The target is a bacterial ABM domain-containing protein.

Target sequence: MGTITIFARMSVEPENVPQVKPLAEEGCRAVRDQPGTLTYDWHYSDEHGTLVVLETYADSAAHIAHMQAEGHGEMMGSLMALIGSIEFYVLGEPTADHAAMLSAVPGAQFYSELANK

Starting antibody Fv, numbered sequentially along each chain: VH: EVQLQESGPSLVKPSQTLSLTCSVTGDSITNDRWSWIRKFPGNKLEYMGYIANRREKYYHPSLKSRISITRDTSKNQHYLQLSSVTTEDTATYYCANQQLEYWGEGTLVTVSA VL: DIVLTQSPATLSVTPGDSVSLSCRASQSVSFFFHWYQQKSHESPRLLIKYIAKLASGIPSRFSGSGSGTDFTLSINSVETEDFGMYFCQQAFIPPYTFGGGTKLEIK

Predicted complex (target, then binder):
């Protein structure tokens, strides 16, 4: 099984950005202790009012471990309360159990690999 | 506004197959994933499973040998079939979307000889 | 299976009281944790999703908090329409499970 890539795009009202930033920083600090979290990049656009998070995991187990890490649920619960809409794309071949977890995210879409270099 | 309504028999005999229909109005069923939940006497809720608008589906492990969830996009309906029922399957059955934001009114199904 | 334990089983209060309902998970459910209300003869109603996100149309007197395994639903100044059953739910690790419920009743 190959890597799992998550791309999330979330609307964030400008007044909520100051509350989102410390959550993003907490998340980025936490992944330093997660060898299976290969990338974890947060970007915000003032122009578009959107937060984009790009994540890459070694496999399904790595992403599940990331989601179960101490403090992750609280950080994400706080984040979910601060966003409006979410687009959530899962790229790769998640295991059946992992895909079931991710299907709980509103509008989650799954894409299988077509090609790579 | 999305609305869901269950329909089907209210009484089923042991060993028969329970079949329920969920009719969805106000949105296309291709735009969401669709769930069945049941509530037993004594207020115990059980998430039975879902069907996605692809060939993805999930069934509760204790039901996996007896349950089937299907859909018909032309009728905008999804369906529950539970085979080999016993009196322990007596419950109020609800359909809902995956996020459990929209619920049907529920239908009581009694399994009795 | 993840077991969700709700406490107390019954909570008797006077309208105007503020209350908290507890739900404990047997293992981490990350943020895939939700609260539902069910009044007599009605279908369940989503109150809060993802620990703290208030569902559409839910009054602001409802709030949620918690982390990983320990979750709280709070009702500030209970109104007469709030009496009924409250259920917690996890949608993290299949099979998805509900708590046994807390009955909020008039004292």

All complexes described here are computer models, and every binding outcome is a prediction drawn from them rather than a measurement.

## Step 1

The edits are VH glutamine 99 to leucine and VL alanine 52 to lysine. In CDR-H3, Gln99 hydrogen-bonds to the target's Ala104 backbone and rests against Pro106; in CDR-L2, Ala52 grazes target Gly77 and Ala81.

The variant ranks better and becomes the current lead. VH Leu99 lies against target Ala104, while VL Lys52 meets Gly77 and hydrogen-bonds to Ser78. Nonpolar packing or the longer reach could help, but their contributions are not separated.

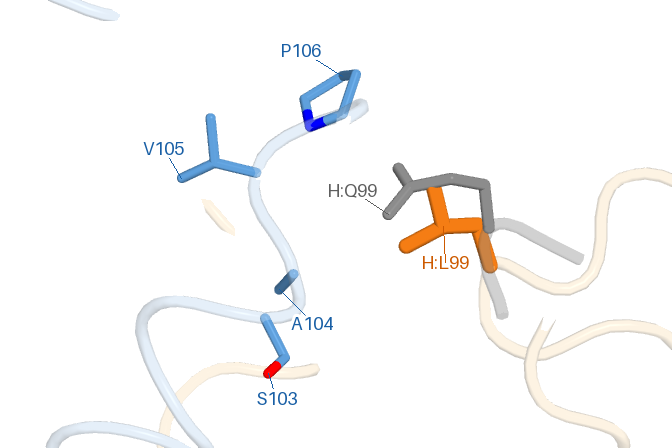
VH glutamine 99 to leucine beside target Ala104 and Pro106, with the old side chain gray, the new one orange and target residues blue. The close-ups each come from a single predicted structure, whose polar contacts are dashed; the text counts only contacts that most of the models share.

## Step 2

VH glutamine 98 to histidine alters a CDR-H3 residue with no steady target contact.

This design is predicted to bind more tightly, and the edit is kept. His98 packs and hydrogen-bonds with target Ser103, and VL Tyr96 also gains a bond to that serine. A compact polar ring probably suits this small hydroxyl-bearing residue.

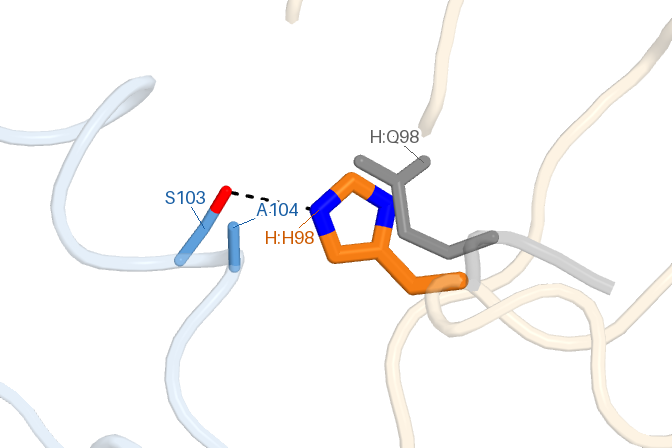
VH glutamine 98 to histidine near target Ser103 and Ala104.

## Step 3

VL tyrosine 50 to serine replaces a CDR-L2 ring that lies against target Met80 and Pro106 and hydrogen-bonds to the Ala104 backbone.

The result ranks far worse than the current lead. Ser50 retains only the Met80 contact. It keeps a hydroxyl but appears too short to span the site.

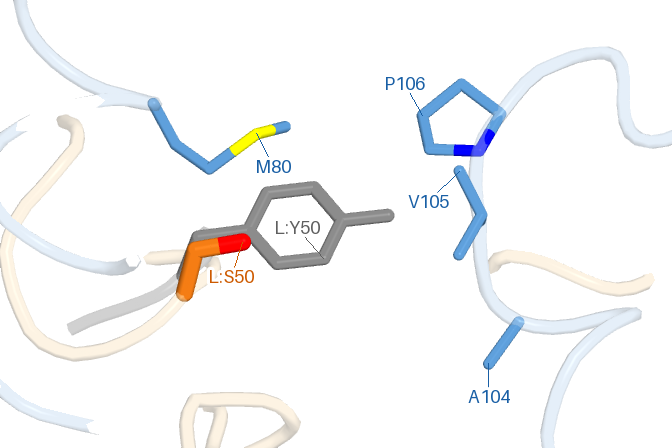
VL tyrosine 50 to serine with target Met80, Ala104 and Pro106.

## Step 4

VL tyrosine 50 to arginine is paired with VL phenylalanine 92 to aspartate. Tyr50 bridges target Met80 and Pro106, and Phe92, in CDR-L3, covers target Met67 and Gln68.

Predicted binding is much weaker, so both edits are dropped. No reliable binding arrangement emerges. Charged groups plausibly fit these largely nonpolar surfaces poorly, though either edit could be responsible.

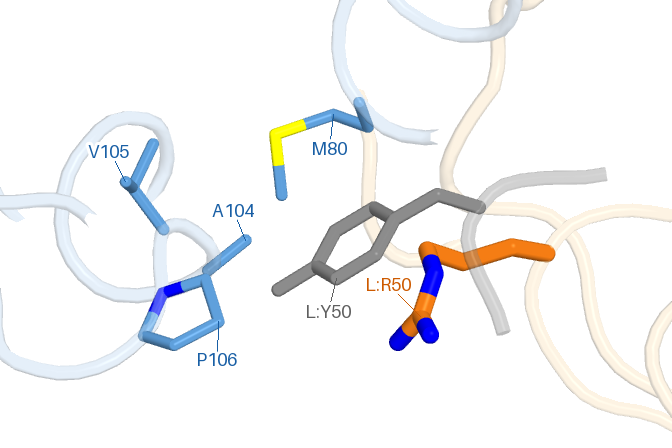
VL tyrosine 50 to arginine with target Met80, Ala104 and Pro106.

## Step 5

This step combines VH tyrosine 50 to serine, VL tyrosine 50 to lysine and VL tyrosine 96 to arginine. VH Tyr50 brushes target Ala100 and Ser103, VL Tyr96 hydrogen-bonds to both, and VL Tyr50 spans target Met80 and Pro106.

The combination ranks far worse and is discarded. Its placement on the target is too uncertain to assign contacts. Given step 3, losing VL Tyr50 may be sufficient explanation.

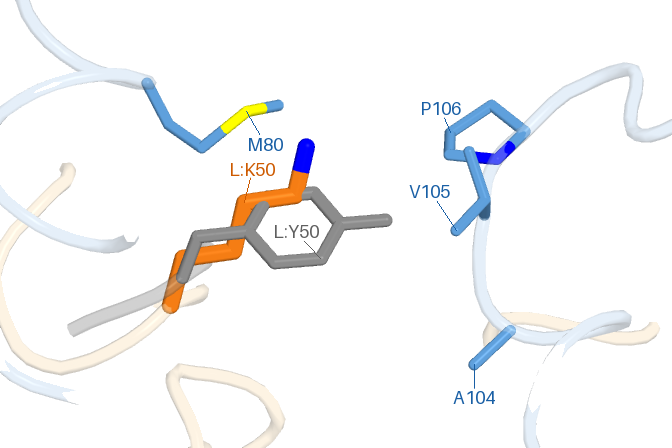
VL tyrosine 50 to lysine with target Met80, Ala104 and Pro106.

## Step 6

The edits are VH arginine 33 to asparagine and VH histidine 98 to asparagine. Both original residues touch target Ser103; Arg33, in CDR-H1, also bonds to the target's Ala108 backbone.

The variant is predicted to bind more weakly than the current lead. Asn33 makes no steady contact and Asn98 only skims Ser103. The shorter side chains probably loosen the hold around this serine.

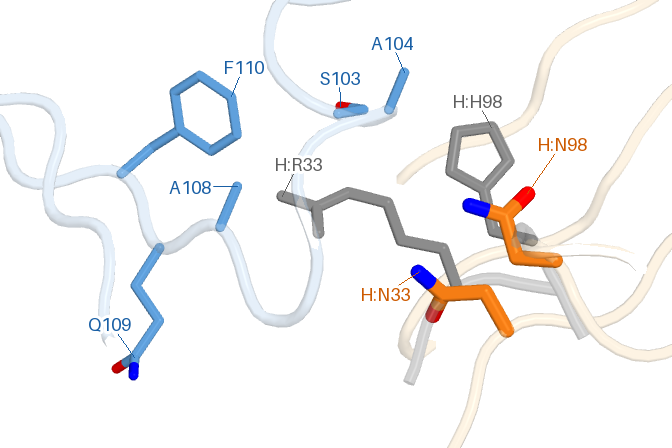
VH arginine 33 and histidine 98, each to asparagine, near target Ser103 and Ala108.

## Step 7

VH glutamate 56 to proline accompanies VL tyrosine 50 to arginine. Glu56, in CDR-H2, leans on target Phe110, and Tyr50 contacts target Met80, Ala104 and Pro106.

The pair ranks far worse and is set aside. Pro56 leaves the target, Arg50 keeps only Met80, and VH His98 and VL Lys53 lose hydrogen bonds. Arginine's length apparently cannot replace the ring, although the proline may share the blame.

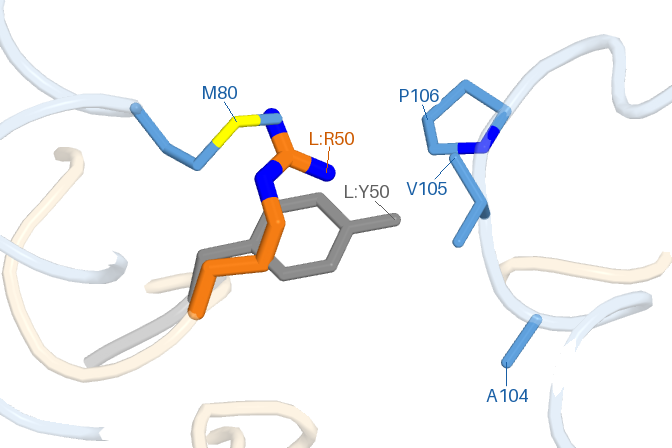
VL tyrosine 50 to arginine with target Met80, Val105 and Pro106.

## Step 8

VL isoleucine 51 to leucine is combined with VL proline 94 to glycine. Ile51 lightly touches target Gly73 and Gly77, as Pro94 does target Ala100 and Met101.

The ranking is essentially unchanged, and the current lead stands. Leu51 settles against Gly77, while Gly94 has no steady contact. Both positions may be tolerant, or their effects may cancel.

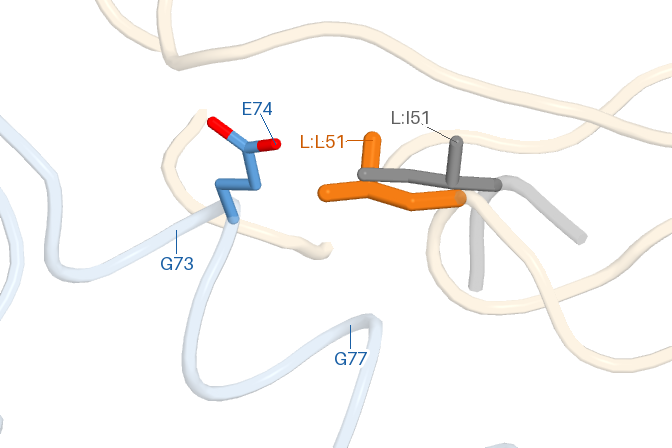
VL isoleucine 51 to leucine beside target Gly73 and Gly77.

## Step 9

VL tyrosine 50 to asparagine puts a small amide in place of the ring contacting target Met80, Ala104 and Pro106.

The design is predicted to bind much more weakly and is not kept. Asn50 merely grazes target Gly77 and Met80. As with serine, hydrogen-bonding capacity seems of little use without the ring's reach and surface.

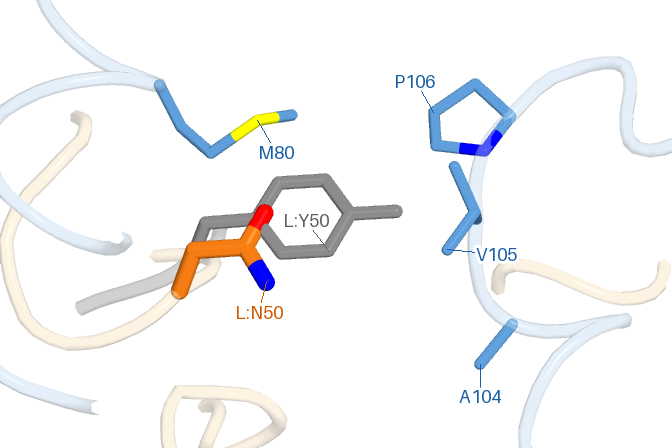
VL tyrosine 50 to asparagine with target Met80, Ala104 and Pro106.

## Step 10

The edits are VH arginine 33 to glutamine, VH glutamate 56 to asparagine and VL tyrosine 50 to isoleucine. The originals engage target Ser103 and Ala108, Phe110, and the Met80/Pro106 site, respectively.

Together they rank far worse, leaving the current lead in place. Gln33 and Asn56 make only glancing contacts, and Ile50 keeps Met80 alone. Hydrophobicity by itself seems not to reproduce tyrosine's role, though the VH edits confound the comparison.

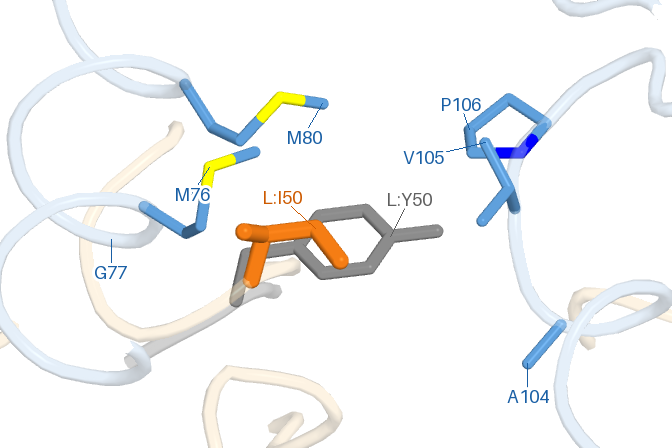
VL tyrosine 50 to isoleucine with target Met76, Met80 and Pro106.

## Step 11

VH arginine 33 to proline is made alongside VL phenylalanine 92 to proline. Arg33 reaches target Ser103 and Ala108; Phe92 rests on target Met67 and Gln68.

Much weaker binding is predicted, and neither edit is retained. Pro33 loses steady contact, Pro92 only brushes target Met101, and VL Ser30 loses its bond to Met67. Lost side-chain contacts and proline's backbone constraints are both plausible causes.

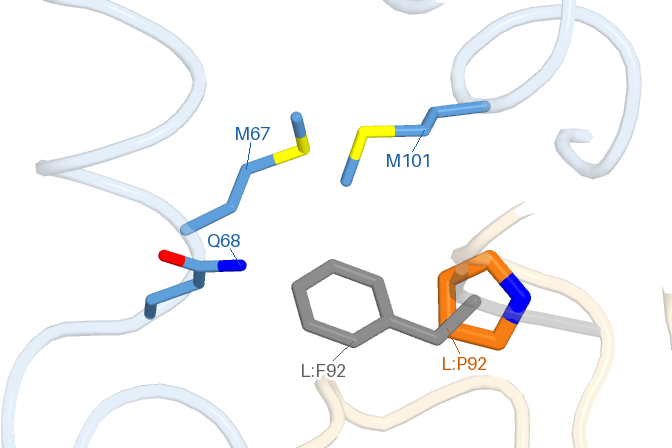
VL phenylalanine 92 to proline near target Met67, Gln68 and Met101.

## Step 12

VL serine 30 to tyrosine enlarges a CDR-L1 residue that hydrogen-bonds to the target's Met67 backbone.

It ranks worse than the current lead. Tyr30 lies along target Met67, His72, Gly73 and Met76 and bonds to His72, but the backbone bond is gone. The wider contact does not explain the decline; a small residue may simply fit better.

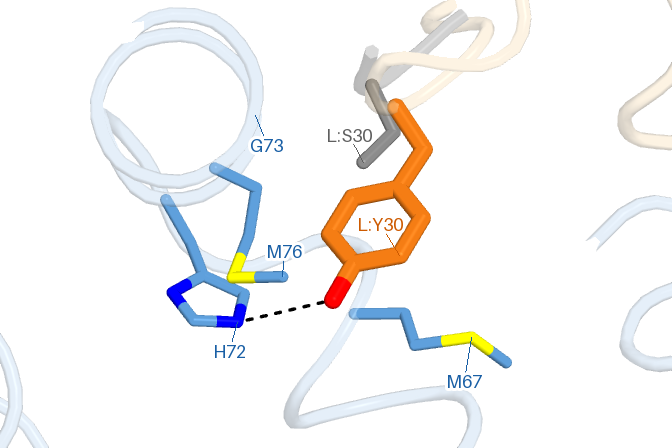
VL serine 30 to tyrosine with target Met67, His72, Gly73 and Met76.

## Step 13

The edits are VH arginine 33 to lysine and VH asparagine 53 to aspartate. Arg33 contacts target Ser103 and Ala108, whereas Asn53, in CDR-H2, has no steady partner.

Predicted binding is about the same, and the current lead is retained. Lys33 grazes Ser103, Asp53 stays clear of the target, and VH His98 switches its bond to the Ser103 backbone. The bond to Ala108 thus appears dispensable in this setting.

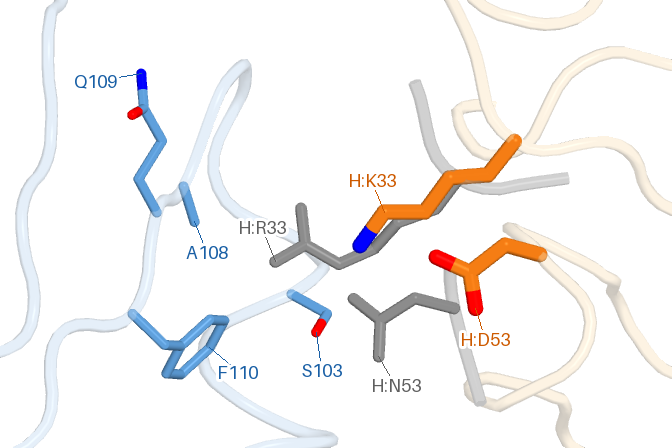
VH arginine 33 to lysine and asparagine 53 to aspartate near target Ser103 and Ala108.

## Step 14

This step changes VL phenylalanine 31 to tryptophan, alanine 91 to serine and tyrosine 96 to alanine. Phe31, in CDR-L1, covers target Gly73, Met76 and Met80. In CDR-L3, Ala91 skims target Ala104, and Tyr96 bonds to target Ser103 and the Ala100 backbone.

The variant ranks better and becomes the current lead. Trp31 keeps the earlier contacts and adds target Val105, Ser91 remains marginal, and Ala96 has no steady contact. VL Pro94 now packs against target Ala100 and Met101. Fuller nonpolar packing may outweigh the lost hydrogen bonds, but no edit can be credited individually.

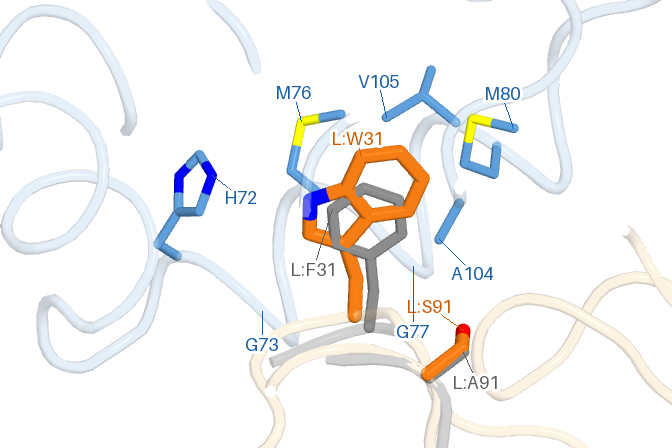
VL phenylalanine 31 to tryptophan and alanine 91 to serine with target Met76, Met80 and Val105.

## Step 15

The edits are VH tyrosine 50 to serine, VL serine 30 to leucine and VL serine 91 to phenylalanine. VH Tyr50 now rests on target Ser103, Ser30 bonds to the target's Met67 backbone, and Ser91 brushes target Met101 and Ala104.

This design is predicted to bind far more weakly and is dropped. Modeling yields no dependable complex. Crowding from the larger VL residues or loss of the VH ring could be responsible.

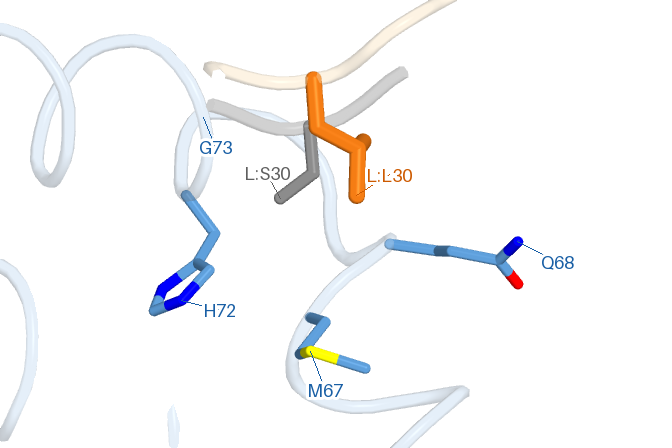
VL serine 30 to leucine near target Met67, Gln68 and His72.

## Step 16

VL lysine 52 to leucine replaces a side chain that runs along target Gly77, Ser78 and Ala81 and hydrogen-bonds to Ser78.

The variant ranks about level with the current lead, so lysine stays. Leu52 contacts only Gly77, suggesting that neither the charge nor the Ser78 bond is essential.

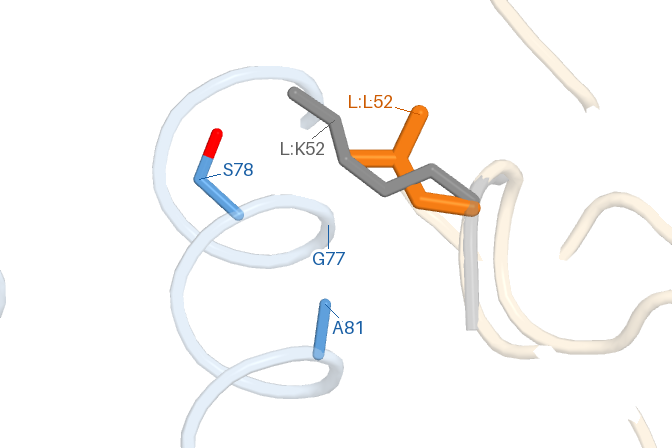
VL lysine 52 to leucine beside target Gly77, Ser78 and Ala81.

## Final design and what the predictions favor

The best design is that of step 14, carrying VH His98 and Leu99 and VL Trp31, Lys52, Ser91 and Ala96. It ranks far better than the start, and its interface is modeled with confidence.

Final sequence: VH: EVQLQESGPSLVKPSQTLSLTCSVTGDSITNDRWSWIRKFPGNKLEYMGYIANRREKYYHPSLKSRISITRDTSKNQHYLQLSSVTTEDTATYYCANHLLEYWGEGTLVTVSA VL: DIVLTQSPATLSVTPGDSVSLSCRASQSVSWFFHWYQQKSHESPRLLIKYIKKLASGIPSRFSGSGSGTDFTLSINSVETEDFGMYFCQQSFIPPATFGGGTKLEIK

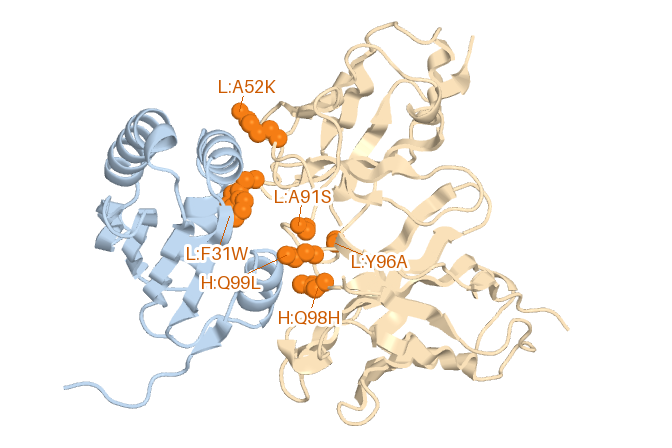
The final complex, with the target pale blue, the binder pale orange and side chains differing from the start as orange spheres.

The predictions favor aromatic side chains over the target's methionine-rich surface. VL Tyr50 is the clearest requirement, spanning target Met80 and Pro106 while bonding to the Ala104 backbone; every design replacing it ranks far worse. Around it, VL Trp31, Phe32 and Phe92 together cover target Met67, Met76, Met80 and Val105, and VH Leu99 meets Ala104 and Pro106.

Polar contacts border this patch. The models favor VH His98 at target Ser103 and a small VL Ser30 at the Met67 backbone, and they retain VL Lys53 against the Met80 and Ile83 backbones. A long, basic residue appears suitable at VH 33, while VL 52 accepts lysine or leucine.

The predictions argue against replacing VL Tyr50 or adding bulk at VL 30. From combined edits only, they also disfavor aspartate or proline at VL 92 and shorter, uncharged residues at VH 33.